A lysine on one helix of the target, a Klosneuvirinae sulfhydryl oxidase, stood out in this site: several residues of the starting nanobody converged on it. All structures and outcomes here are a model's predictions, plausible but never checked by experiment.

Target sequence: MRPEVWGPHAWIFLHSITMNYPDKPSNQDKKEMKDFFSSLKYVLPCDKCSKNLQKHMIKYPLTDNVLSSRDSLIRWLIDIHNEVNRDNNKPIYSYSTAKNKLENLYK

Starting nanobody: QVQLVESGGGSVQAGGSLRLSCAASGKLDIFDVLGWFRQAPGKEREGVAALLPFFGGTYYADSVKGRFTVSLDNAKNTVYLQMNSLKPEDTALYYCAAGDNPGLKFLDANGYYYWGQGTQVTVSA

Here is the predicted structure of the unmutated complex.
């Protein structure tokens, strides 16, 4: 299925999920978030997109440190998003710039 | 302060195509949203197309969907509007704009704070 149809909406959705993650997550919060992203890389409605996400999650693994706070999870998904954008010759951003863009969506 | 300058406007017969360009004095990718607006004589300005540089999303008014394509060439720091299958009702002054767009209303002018002076598009029957 064409990524230009669903991809931008998926990014807003996924980033919103990371922004809602608890600042001090419980063990259950960590498990649920890990399970979610671990499954997501296999079910994207584009085989190439799924394989690329798997590749990027090898470069930026979803570790216990990443899952330890909201801020670290937001940084992680921004790093993943930047790798996808780099593959597609789209702009990449520092954490602070990307986080500001995310926050501006909800002003 | 960022200056936006549109080019590529002109006259074309119905069914034709035009490509508008918007050049900027500063980096376009710093903005949350880049947009194209148009205003026909005696009408309110309306959003035509928008692009989100980080998210990669494009959004279109129903009246142009499938006919117009907005894109960003980040290397050339230029946003484009490819207009195909042009109709007489597409006749308007076309503006490039840049800004933030709170509340996910990408075709609403209220989220844009830098504007070009416009380029005229005229489509003959």
């Amino acid at each position: 299925m064409r990524p230009e149809v669903w991809g931008p909406h998926a990014w807003i959705f996924l980033h919103s999920i990371t922004m809602n993650y608890p600042d001090k997550p419980s063990n259950q919060d960590k498990k649920e978030m890990k399970d979610f992203f671990s499954s997501l890389k296999y079910v994207l409605p584009c085989d190439k997109c799924s394989k690329n996400l798997q590749k990027h999650m090898i470069k930026y693994p979803l570790t216990d440190n990443v899952l330890s706070s909201r801020d670290s999870l937001i940084r992680w998904l921004i790093d993943i998003h930047n790798e996808v954008n780099r593959d597609n010759n789209k702009p990449i951003y520092s954490y602070s710039t990307a986080k500001n863009k995310l926050e501006n969506l909800y002003k | 302060q960022v200056q936006l300058v549109e080019s590529g406007g002109g006259s074309v017969q119905a069914g034709g195509s035009l490509r508008l360009s918007c050049a900027a004095s500063g980096k376009l990718d710093i903005f949350d949203v880049l947009g194209w607006f148009r205003q026909a004589p005696g009408k309110e300005r309306e959003g035509v197309a928008a692009l989100l540089p980080f998210f990669g999303g494009t959004y279109y008014a129903d009246s142009v969907k499938g006919r117009f394509t907005v894109s960003l060439d980040n290397a050339k720091n230029t946003v484009y509007l490819q207009m195909n299958s042009l109709k007489p009702e597409d006749t308007a002054l076309y503006y490039c704009a840049a800004g933030d767009n709170p509340g996910l209303k990408f075709l609403d002018a209220n989220g844009y704070y830098y504007w070009g002076q416009g380029t005229q598009v005229t489509v003959s029957a």

Numbering runs sequentially along each chain, with no antibody scheme. The lysine, K101, met the binder's CDR1, while CDR2 set F54 and F55 against nearby aromatic and aliphatic side chains. Every change was made in the binder, on the best design so far, which I call the template.

The first mutant had D to E at position 32, G to R at 56 and L to E at 104, and was far less likely to bind, by the model. Binder D32 had formed a salt bridge with target K101 and a hydrogen bond with N104. Glutamate keeps the charge but reaches farther, and R56 may have been repelled by target K90. No reliable pose emerged to test either idea.

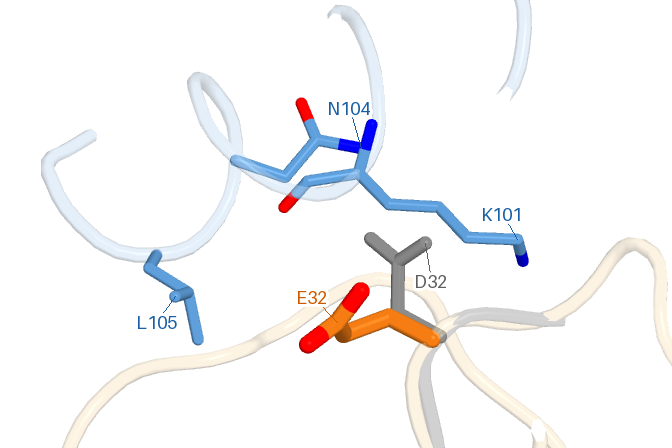
D to E at position 32, overlaid on the template's pose, with the old side chain gray, the new one orange and target K101, N104 and L105 blue. Dashes in these pictures mark polar contacts in a single prediction; the text goes by what most predictions agree on, which may be fewer bonds.

With I to F at position 30, D to N at 32 and F to L at 55, the modelled interaction got weaker. Binder F55 had nestled against target W11, I12, L102 and L105. Leucine may have filled that hydrophobic patch less well, though the new contacts were uncertain.

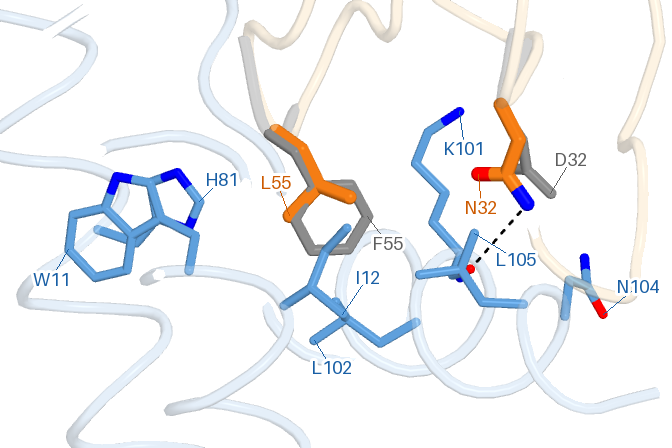
F to L at position 55 and D to N at 32, with target W11, I12 and K101.

Combining D to Q at position 32, F to L at 54 and F to I at 55 had a strongly negative predicted effect. Binder F54 had lain against target H81, Y93, A98 and K101. Removing both CDR2 rings plausibly cost too much packing, and the model could not settle on a placement.

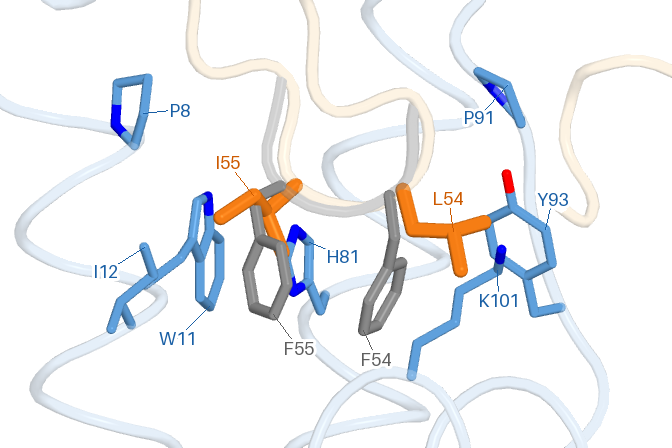
F to L at position 54 and F to I at 55, overlaid on the template's pose near target W11, H81 and Y93.

G to T at position 57, D to S at 100 and G to S at 103 were together predicted to weaken binding. Binder G103 had made a backbone-to-backbone hydrogen bond with target L105, while the other two only grazed the surface. The mutant's pose was unclear, but the loops may have needed glycine's flexibility.

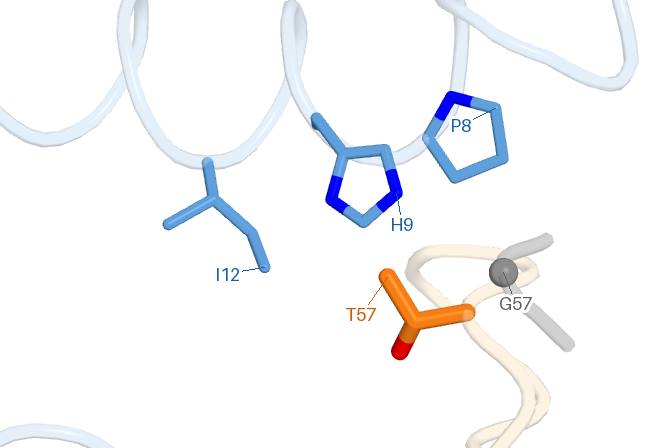
G to T at position 57, with target P8, H9 and I12.

The modelled interaction became much weaker with P to N at position 53, P to N at 102 and G to R at 103. Binder P102 had rested on target K107. Replacing two prolines and a glycine could have reshaped both loops, although there was no dependable structure to show it.

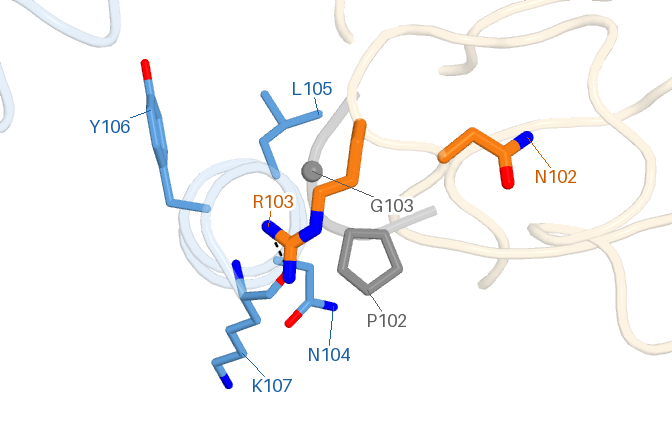
G to R at position 103 and P to N at 102, with target L105 and K107.

A mutant with P to V at position 53, G to W at 57 and P to K at 102 was less likely to bind, by the model. Its placement was uncertain. On the template's geometry, the tryptophan might have crowded target P8, and the lysine would have approached the like-charged target K107.

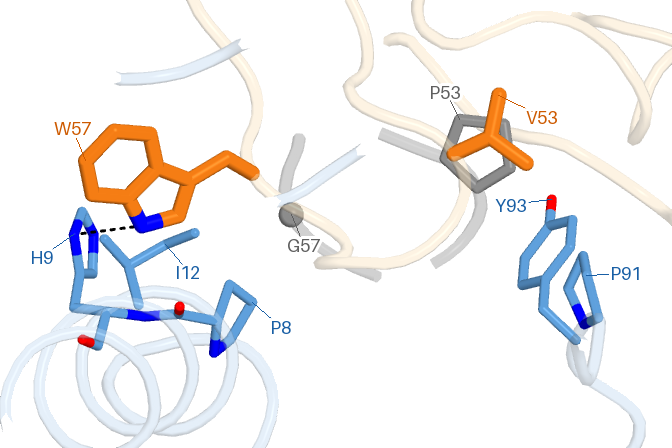
G to W at position 57 and P to V at 53, with target P8, P91 and Y93.

For F to V at position 55, G to D at 56 and G to Y at 103, the predicted effect was strongly negative. Valine was probably too short to span the patch that binder F55 had covered, but with two glycines also gone and no trustworthy pose, the cause stayed open.

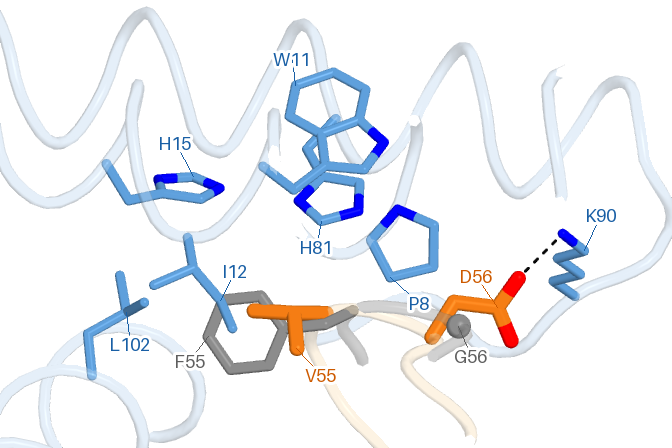
F to V at position 55 and G to D at 56, with target W11, I12 and K90.

D to Q at position 32, F to Y at 55 and Y to W at 59 were predicted to weaken binding greatly. The mutant gave up the charge paired with target K101 and enlarged the ring that had touched target H9. Its own contacts could not be resolved.

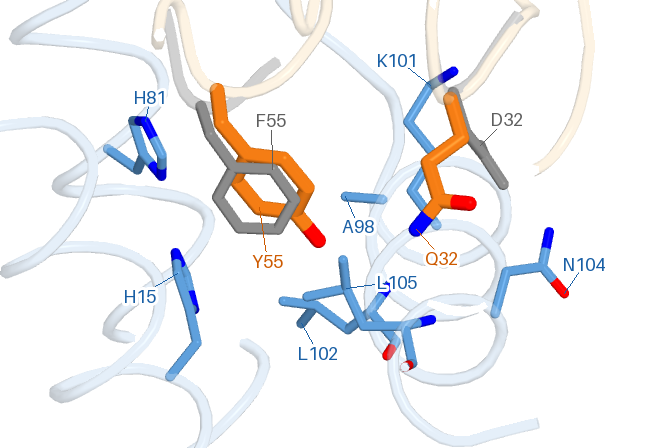
F to Y at position 55 and D to Q at 32, overlaid on the template's pose near target K101, L102 and L105.

With F to I at position 31, D to N at 32 and D to E at 100, the modelled interaction got much stronger. Binder I31 kept the backbone hydrogen bond to target K101. N32 lost the salt bridge but packed on that lysine and bonded to its backbone, which may suit an amide, since it can donate a hydrogen bond where aspartate cannot. E100 only brushed target N104 and L105.

Nearby, binder D29 left target P91 and Y93 to bond with N100, binder I30 traded its bond to K101 for packing on N104, and binder F55 gained target P8. N32 had also appeared in the second mutant, so it could not take sole credit. This mutant became the template.

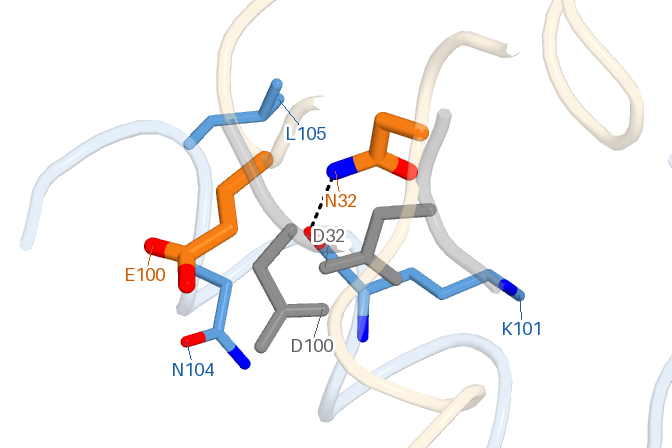
D to N at position 32 and D to E at 100, with target K101, N104 and L105.

Next, D to S at position 29, F to Y at 55 and Y to K at 113 had a positive predicted effect. Binder S29 kept the hydrogen bond to target N100 and added packing on T97, perhaps because a small polar side chain fits closely against that helix. Y55 held target P8, I12, L102 and L105 but lost W11, and position 113 made no lasting contact before or after.

Binder F54 also lost target L102, and binder Y59 lost a bond to the backbone of target E4, so the contacts did not fully explain the gain. All three changes were carried into the template.

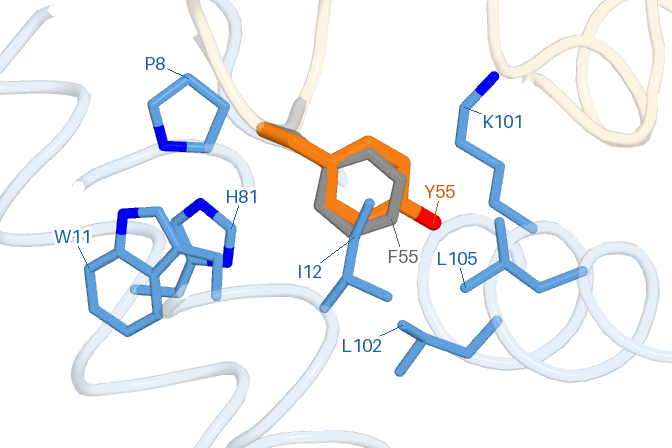
F to Y at position 55, with target P8, W11, I12, L102 and L105.

Against that template, I to A at position 31, L to Y at 52 and Y to L at 59 made binding far less likely, by the model. Binder I31 had bonded to target K101 through its backbone, and the other two had only skimmed the target. No firm pose resulted, and the old contacts explained little; these side chains may have supported the loops.

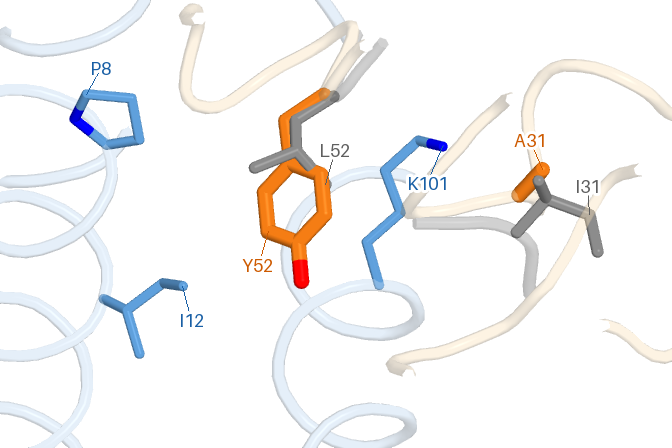
I to A at position 31 and L to Y at 52, with target P8, I12 and K101.

The predicted effect of N to L at position 32, N to T at 101 and F to Y at 106 was strongly negative. Binder N101 had leaned on target L105, and F106 on target H9. The new arrangement was uncertain, but a leucine side chain could not have hydrogen bonded to the backbone of target K101.

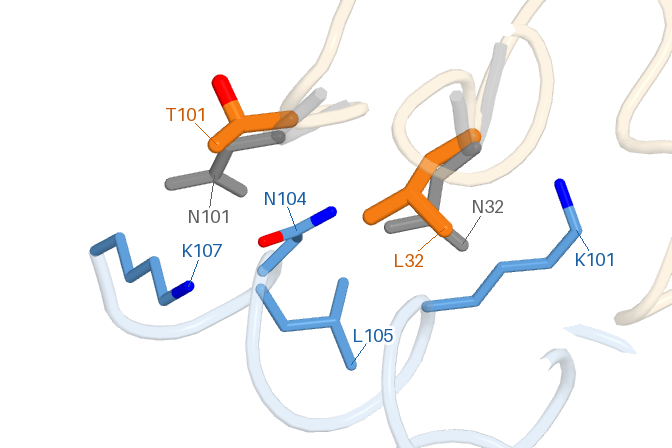
N to L at position 32 and N to T at 101, with target K101 and L105.

N to V at position 32, Y to L at 55 and N to D at 101 left the modelled interaction much weaker. Binder V32 packed on target K101, N104 and L105 without the hydrogen bond. L55 exchanged target P8 for W11, and D101 moved from target L105 to N104 and K107. Other contacts came and went, including the loss of binder S29's bond to target N100. Hydrophobic contact apparently could not replace the earlier amides and ring.

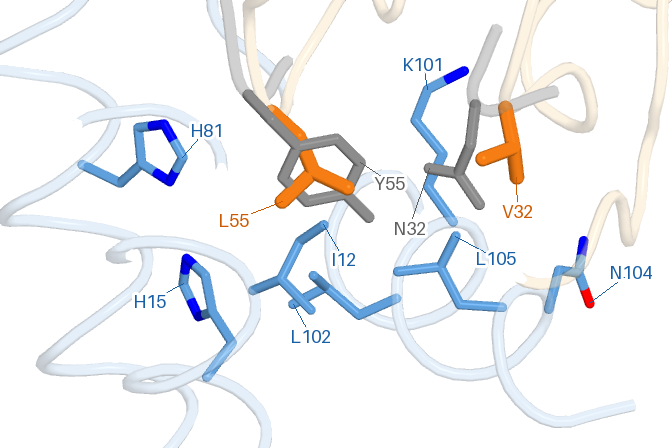
Y to L at position 55 and N to V at 32, with target I12, K101 and L105.

A mutant carrying L to I at position 52, E to Y at 100 and N to K at 101 was predicted to bind far more weakly. Binder E100 and N101 had both lain by target L105. Extra bulk and positive charge may have fitted poorly so near target K107, though the pose was unresolved.

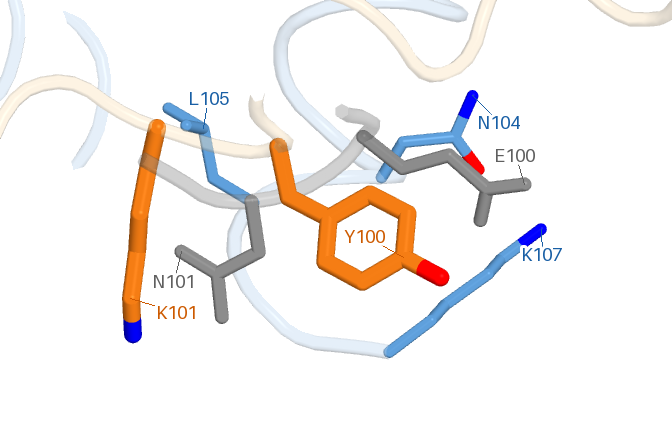
N to K at position 101 and E to Y at 100, with target N104, L105 and K107.

K to Q at position 27, F to N at 54 and Y to V at 59 had a large negative predicted effect. Binder K27 and Y59 had been peripheral, whereas F54 had packed against target H81, Y93 and A98. Losing that ring seemed the likeliest cause, without a reliable pose to confirm it.

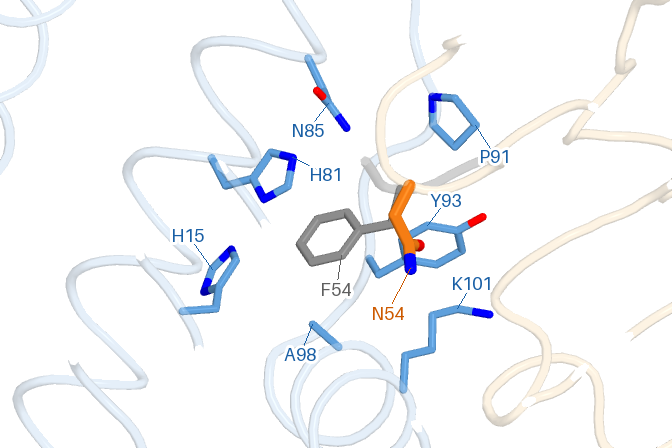
F to N at position 54, overlaid on the template's pose near target H81, Y93 and A98.

With L to Y at position 28, I to P at 30 and G to L at 56, binding was much less likely, by the model. Binder L28 had made a backbone hydrogen bond to target K101, and I30 had touched target N104. The mutant could not be placed with confidence; proline may have distorted CDR1, or leucine crowded target P8 and K90.

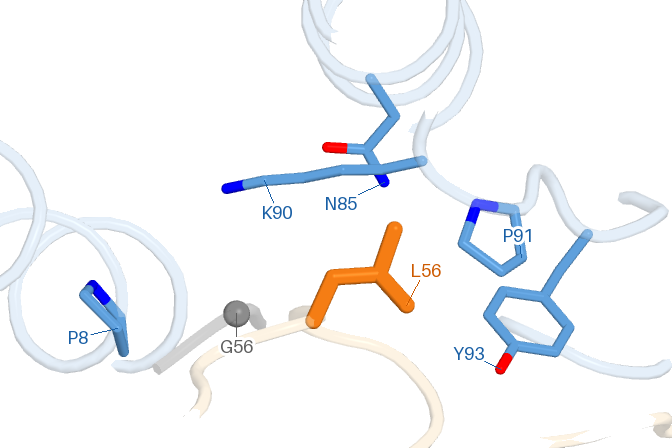
G to L at position 56, with target P8, N85 and K90.

The best design overall was the tenth mutant, carrying S29, I31, N32, Y55, E100 and K113. By the model, it was far more likely to bind than the start, and its interface was confidently predicted.

Final sequence: QVQLVESGGGSVQAGGSLRLSCAASGKLSIINVLGWFRQAPGKEREGVAALLPFYGGTYYADSVKGRFTVSLDNAKNTVYLQMNSLKPEDTALYYCAAGENPGLKFLDANGYKYWGQGTQVTVSA

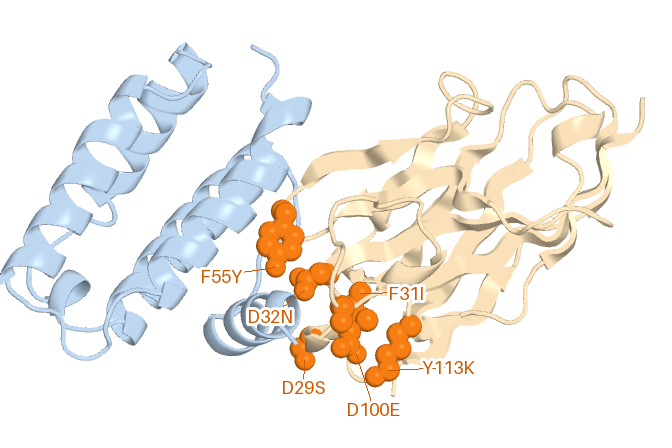
The whole final complex, with the target pale blue, the binder pale orange and side chains that differ from the start as orange spheres.

The predictions favored a CDR1 that hydrogen bonded to target K101 through the backbone at binder positions 28 and 31, with asparagine at 32 and a small polar residue at 29 beside target T97 and N100. In CDR2 they favored two rings: phenylalanine at 54 against target H81, Y93 and A98, and phenylalanine or tyrosine at 55 against target P8, I12, L102 and L105. Binder N74, N101 and F106 added contacts around that core.

Since changes always came in groups, what to avoid is inferred. The predictions disfavored mutants with nonaromatic residues at binder positions 54 or 55, longer or aliphatic side chains at 32, or replacements for Y59, N101 or the glycines at 56, 57 and 103.